Shaping a minibinder for phosphoribosyl-AMP cyclohydrolase

How does a small helical protein grip a surface that mixes opposite charges, aromatic rings, small polar side chains and exposed backbone? That is the problem at this site on phosphoribosyl-AMP cyclohydrolase, where covering a nonpolar patch can also cut a neighbouring polar group off from water. All structures and changes in binding described here come from computation, and none has been checked by measurement.

Target sequence: MNAQDTRAQNTSAQGAGGRTDANPENWRELITVDADGLIPVIVQEATSRQVLMMAWMDVEAVERTLNGGRAVYWSRSRQEYWVKGETSGHIQRLVSLSLDCDADALLMEVDQTGPACHTLTPTCFTGRTISAD

Starting binder: LSKKEILKALYARRQYLGQMAEDAEMELNKLKNDDSEEAKIKKAELKTEFAILISQIETTNAMIEAVNQ

Modelled complex:
Amino acid sequence: MNAQDTRAQNTSAQGAGGRTDANPENWRELITVDADGLIPVIVQEATSRQVLMMAWMDVEAVERTLNGGRAVYWSRSRQEYWVKGETSGHIQRLVSLSLDCDADALLMEVDQTGPACHTLTPTCFTGRTISAD
Amino acid sequence: LSKKEILKALYARRQYLGQMAEDAEMELNKLKNDDSEEAKIKKAELKTEFAILISQIETTNAMIEAVNQ
């Protein structure tokens, strides 16, 4: 039986510098989800700074991502959770997760292994530019 | 066919194959805790389908690159 006594809170989890409106202990109170309980997330590669993809999360997906260190999304079309790269090995390891100014969108920085898109391109936008200077 | 028409067809093929690969991956996820004999057979079929789809996507990407030089 998984005891929930491991949830007894040790309040020592303060980050160095600690100056943010959001943190691991209050983000649930801050996020604004849509009518379906979802929030969009922009996913960016932490080193190259490339925007990799956009996806959706609910509170549980965010919780799983923060706890497990691997990106977990909600599939709107299939109505289920999915862990990025679980079959392909093209995993997304969490580096940081941030709210936007209205807390109705997220920015997730990840360490991407391999191509981020199921098309096997580095990003889901690779080769898909419709206008550029 | 023009270069533009060929690329359009290759992009459409890649999108289709990518969607099929994603669908197979998600079906595998639904079954990950199902240890029934029927589920084991279905997982093996899905893993094979996924591998084939990945190979087809890689080939399609190589064709796109070749057309673009």

The binder has two helices, and the target site consists of strands and loops. Substitutions are always in the binder. Each trial modifies, and is compared with, the best design so far, called the incumbent.

Trial 1. F50, on the binder's second helix, rests against target loop residues T87 and S88. Is my colleague right that F50Y should bind more poorly than the incumbent? Prediction: No, binding is comparable, and the starting design stays. Tyrosine covers the same two residues, and its hydroxyl appears to add nothing.

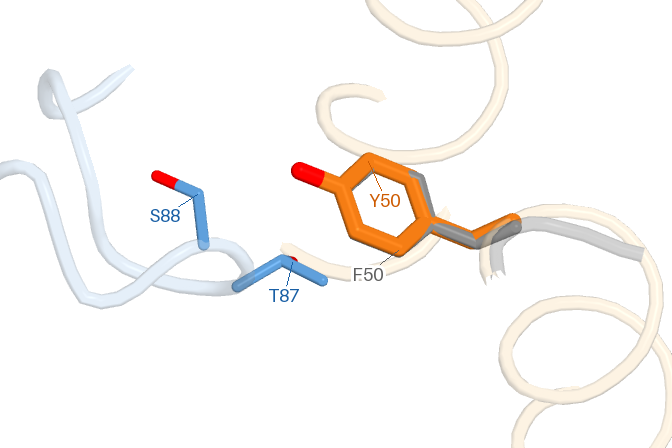
F50Y beside target T87 and S88, with the old side chain gray, the new one orange and target residues blue. Here and below, any dashes link polar atoms that lie close in one sampled model; the discussion ignores those that don't recur across predictions.

Trial 2. On the second helix, F50 touches target T87 and S88, while I57 touches target T119 and L120. Do F50N and I57F together reduce predicted affinity? Prediction: Yes, they reduce it, and both are dropped. The model cannot place this variant reliably. Losing the ring at 50 or crowding the loop at 57 could each be responsible.

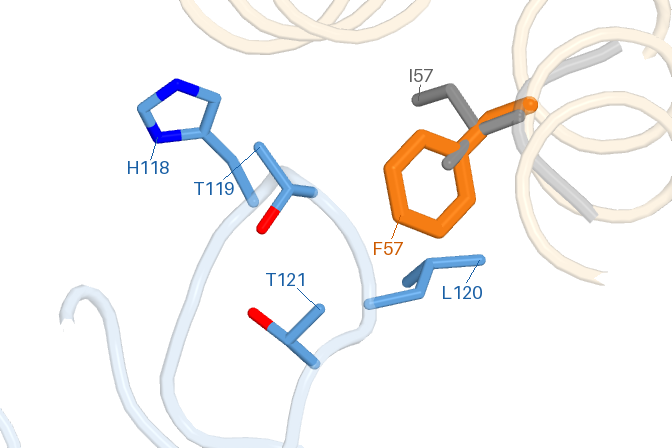
I57F near target H118, T119, L120 and T121, with the variant laid onto the earlier design's pose.

Trial 3. K30, on the first helix, leans on target E80 but lies near the like charge of target R78. I'm curious: is K30N expected to hold the target more firmly? Prediction: No, about as firmly, so the incumbent stands. The variant's pose is uncertain, so contacts cannot explain the tie. Removing the charge may sacrifice attraction and repulsion alike.

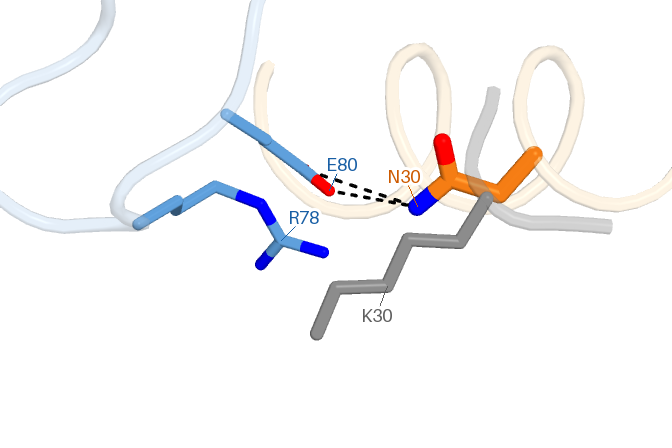
K30N with target R78 and E80.

Trial 4. E25, on the first helix, sits against target T87 and hydrogen-bonds to the backbone of T87 and S88. Is it true, as my colleague thinks, that E25R should bind more poorly? Prediction: Yes, your colleague is right, and E25 stays. No dependable pose emerges. Arginine is longer and donates hydrogen bonds where glutamate accepts them, which probably suits this loop badly.

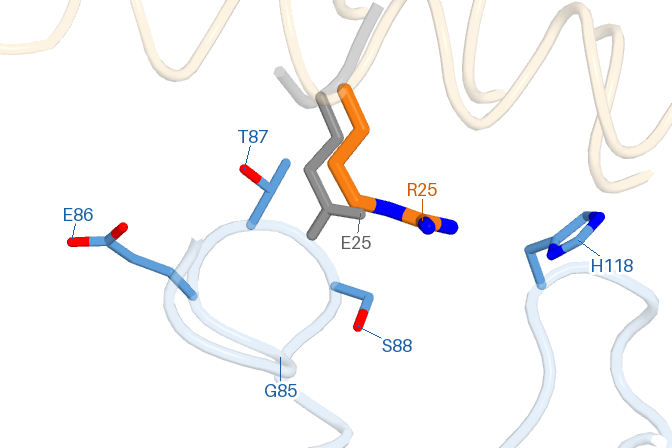
E25R with target G85, E86, T87, S88 and H118.

Trial 5. On the first helix, N29 only grazes target Y81 and E86, and K30 lies against target E80, near R78. Does combining N29Q with K30R lower predicted affinity? Prediction: No, it raises it, and the pair enters the incumbent. Q29 hydrogen-bonds to the backbone of target Y81 and V83 and contacts W82, V83 and E86. R30 forms a salt bridge with E80, though it remains near R78. Glutamine's extra carbon plausibly brings its amide within reach of the strand, but neither substitution is tested alone.

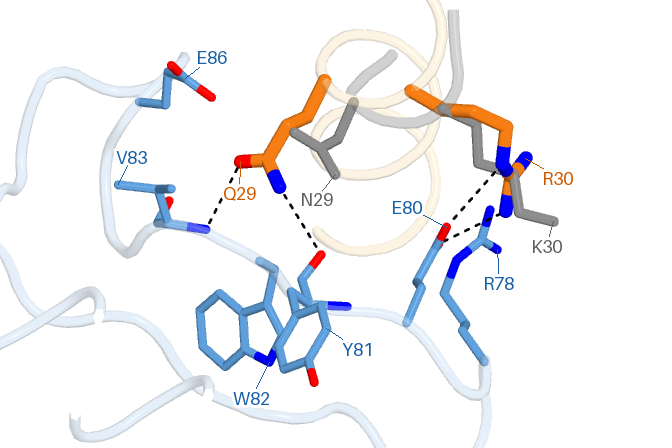
N29Q and K30R with target R78, E80, Y81, W82, V83 and E86.

Trial 6. G18, on the first helix, makes only glancing contact with target H118. I would appreciate your insight: should G18A leave the target more firmly bound? Prediction: Yes, more firmly, and A18 is carried forward. Its methyl group settles against target H118 and T119. It likely fills a small gap, and alanine also favors a helix more than glycine does.

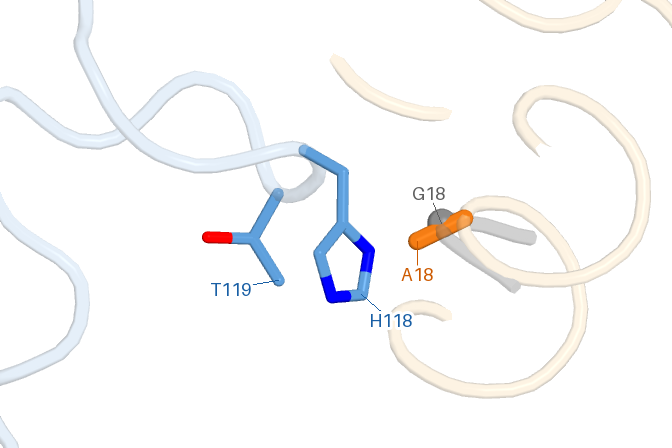
G18A with target H118 and T119.

Trial 7. F50 still lies against target T87 and S88. On this incumbent, my colleague expects F50Y to bind more poorly; do you agree? Prediction: No, binding is comparable, and F50 remains. The ring keeps both contacts. Elsewhere, binder E25 gains a hydrogen bond to target H118, while binder Q29 loses its packing against target W82, with no evident net benefit.

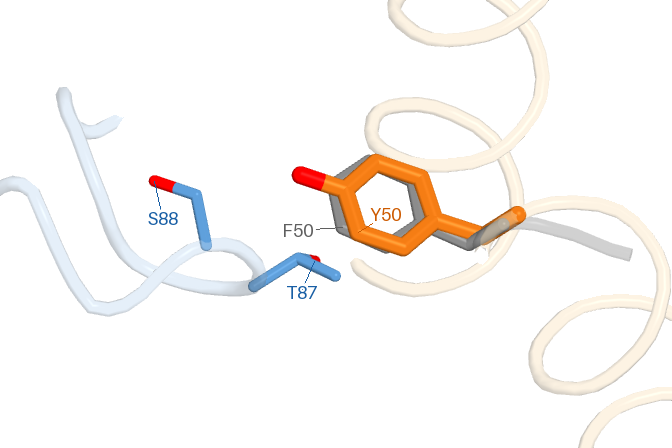
F50Y with target T87 and S88.

Trial 8. A21, on the first helix, has no consistent contact with the target. Does A21L reduce predicted affinity? Prediction: No, it raises it, and L21 joins the incumbent. Leucine reaches target H118, and binder E25 gains a hydrogen bond to that histidine, although binder E58 loses contact with target L120. Added nonpolar cover for the histidine ring probably accounts for the gain.

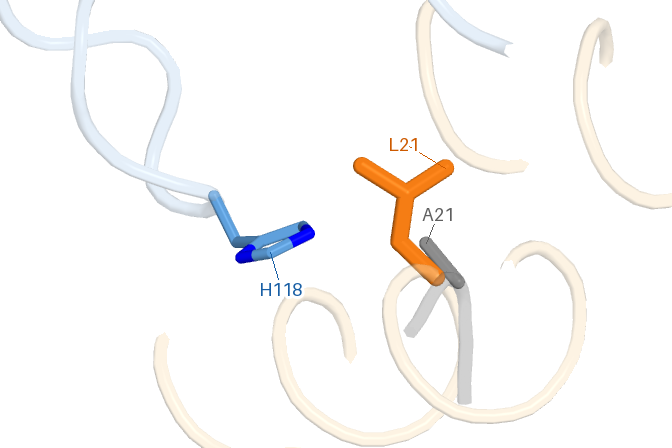
A21L with target H118.

Trial 9. Binder E25 touches target T87 and hydrogen-bonds to H118, while K32, further along the first helix, forms a salt bridge with target E86. I wonder whether E25Y with K32H should grip more firmly? Prediction: No, far less firmly, and neither is kept. The pose becomes unreliable. The pair removes a carboxylate and replaces lysine with a shorter, mostly neutral side chain, so either polar contact could be the costly loss.

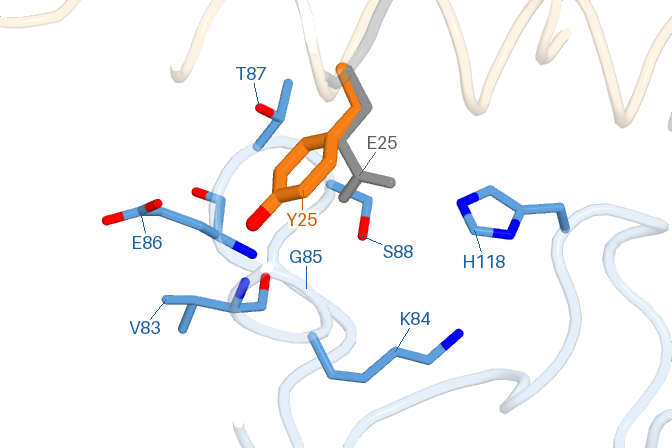
E25Y near target V83 through S88 and H118, with the variant overlaid on the earlier design's pose.

Trial 10. Binder Q29 hydrogen-bonds to the backbone of target Y81 and V83 and touches W82, while F50 covers target T87 and S88. Is my colleague correct that Q29R with F50L should bind more poorly? Prediction: Yes, far more poorly, so the incumbent is unchanged. R29 contacts W82 and forms a salt bridge with target E86, but the backbone bonds vanish, and L50 scarcely reaches T87. The new charge pair apparently cannot make up for these losses, whose separate costs are unknown.

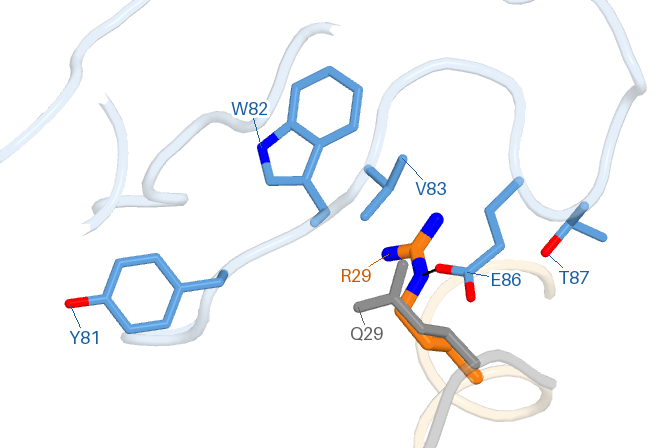
Q29R with target Y81, W82, V83, E86 and T87.

Trial 11. E22, on the first helix, rests against target R78 and H118, forming a salt bridge with the former and a hydrogen bond with the latter. Does E22F cut predicted affinity? Prediction: No, it raises it, and F22 is adopted. Phenylalanine nestles against target R78, W82 and H118. All three have flat groups that can pack with a ring, which may be worth more than polar bonds that compete with water.

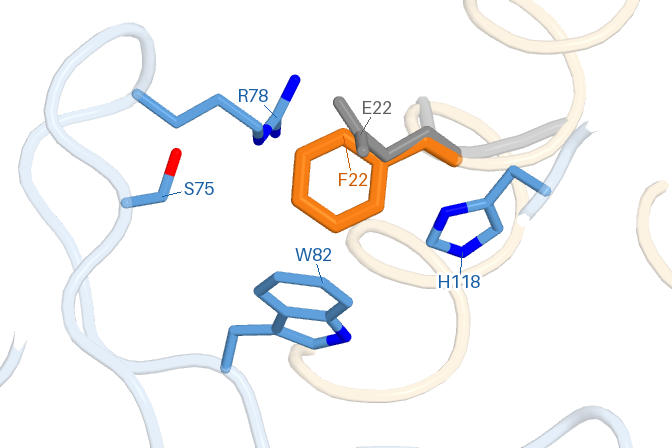
E22F with target S75, R78, W82 and H118.

Trial 12. Binder E25 contacts target T87 and hydrogen-bonds to H118, and binder R30 now shows only its nearness to the like-charged target R78. Should E25W with R30N leave the target more firmly bound? Prediction: No, far less firmly, and both are discarded. The model finds no trustworthy pose. Asparagine at 30 is tolerated in trial 3, so suspicion falls on the bulky tryptophan, though this trial does not isolate it.

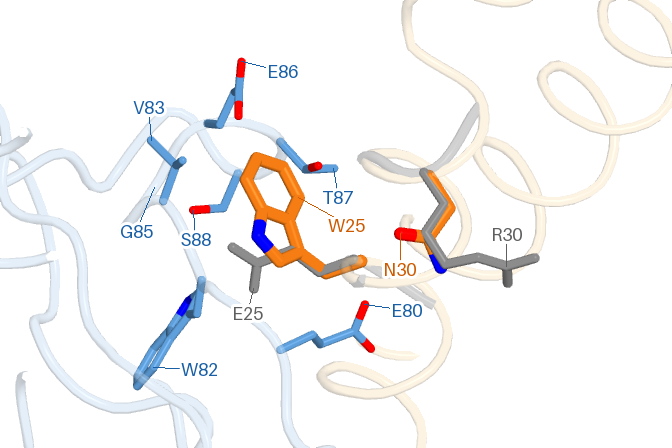
E25W and R30N near target E80, W82, V83 and G85 through S88, with the variant laid onto the earlier design's pose.

Trial 13. Y11, early in the first helix, hydrogen-bonds to the backbone of target G127. My colleague thinks Y11N should bind more poorly; what is your opinion? Prediction: No, binding is comparable, and Y11 stays. Asparagine loses that bond and merely brushes target R128, while binder R14 is no longer close to R128's like charge. Either the bond is worth little or the eased repulsion offsets it.

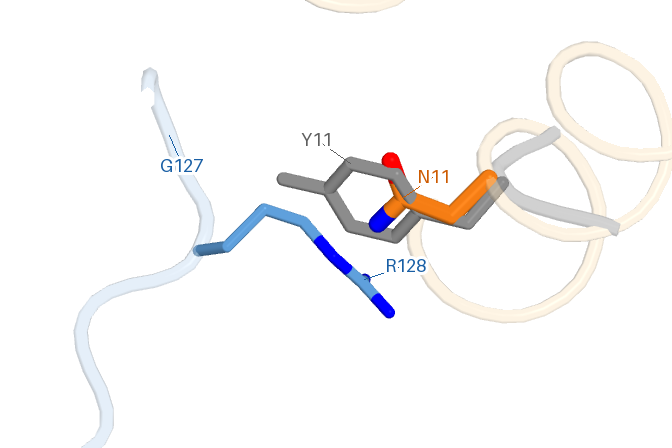
Y11N with target G127 and R128.

Trial 14. Binder Y11 bonds to the backbone of target G127, and binder R30 sits near target R78. Do Y11F and R30A reduce predicted affinity? Prediction: No, they leave it about as it is, and the incumbent holds. F11 lies against target R128, and A30 makes no lasting contact. Neither the hydroxyl at 11 nor the charge at 30 seems essential, though opposing effects could cancel.

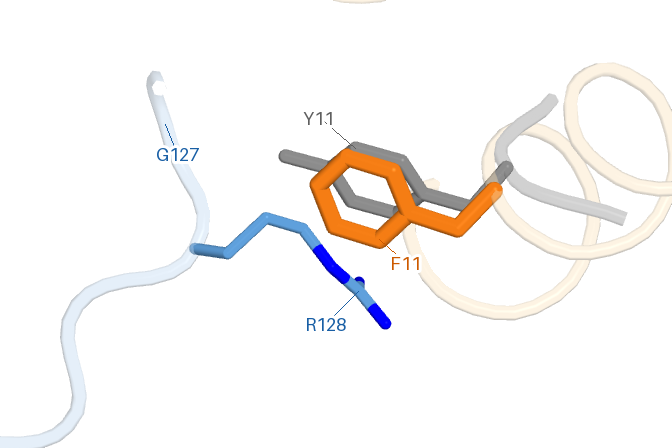
Y11F with target G127 and R128.

Trial 15. E27, on the first helix, has by now lost its starting salt bridge with target R78 and has no stable partner, while F50 touches target T87 and S88. I'm curious whether E27D with F50Y should hold the target more firmly? Prediction: Yes, more firmly, and both are carried forward. D27 forms a salt bridge with R78, Y50 contacts only T87, and binder Q29 regains contact with target V83. Since F50Y alone is neutral in earlier designs, the shorter acid is the likelier contributor, but it is never tested by itself.

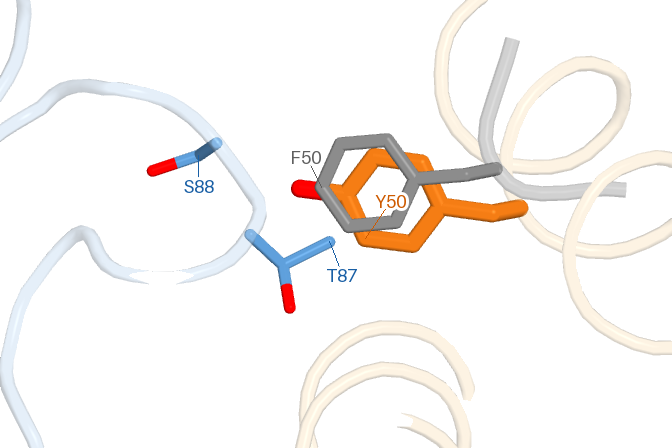
F50Y with target T87 and S88.

Trial 16. Binder E25 now hydrogen-bonds to target W82 and H118 and rests on T87. Is my colleague right to expect poorer binding from E25Y alone? Prediction: Yes, far poorer, and E25 is retained. Tyrosine hydrogen-bonds to the backbone of target V83, G85 and E86 and touches G85 and T87, but the bonds to W82 and H118 disappear, as does binder Q29's packing against V83. As with arginine and tryptophan here, a larger side chain seems unable to stand in for the carboxylate.

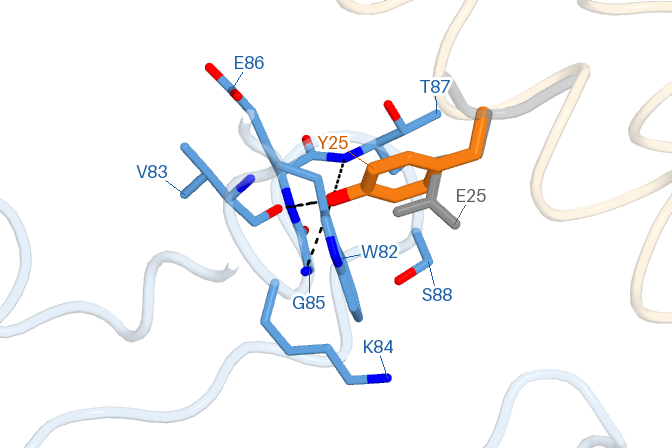
E25Y with target W82 through S88.

The best design overall comes from trial 15 and carries G18A, A21L, E22F, E27D, N29Q, K30R and F50Y. It is predicted to bind far better than the starting design, and its interface is modelled with confidence.

Best design: LSKKEILKALYARRQYLAQMLFDAEMDLQRLKNDDSEEAKIKKAELKTEYAILISQIETTNAMIEAVNQ

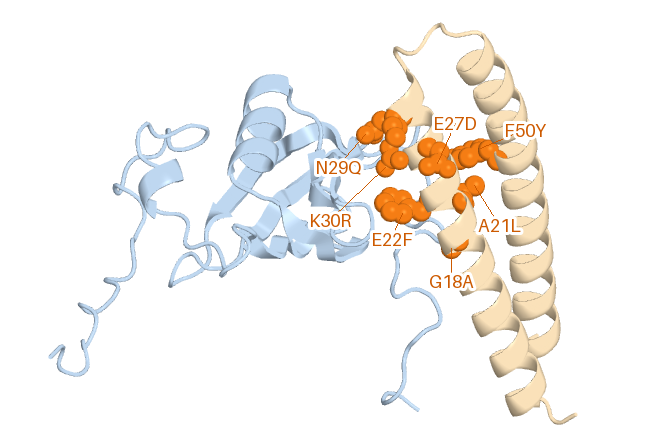
The whole final complex, with the target pale blue, the binder pale orange and side chains that differ from the start as orange spheres.

What does this target want from a binder? The predictions favor nonpolar cover around target H118, supplied by the first helix: alanine at 18, leucine at 21 and phenylalanine at 22, which also reaches target S75, R78 and W82. Each improves predicted binding on its own. Beside them, they favor glutamate at 25, hydrogen-bonded to target W82 and H118.

With less certainty, because the evidence comes from paired substitutions, they favor glutamine at 29 to meet the target's strand backbone, aspartate at 27 facing target R78, and phenylalanine or tyrosine at 50 over target T87. Binder positions 11 and 30 look tolerant. The model also retains binder D23 and M26 against target R78, K32 paired with E86, and I54, I57 and N61 along the T119–L120 loop, but their individual worth is untested.

The predictions argue most clearly against arginine or large aromatics at 25. They also disfavor the tested pairs that remove the ring at 50, including the one that trades Q29's backbone bonds for a salt bridge.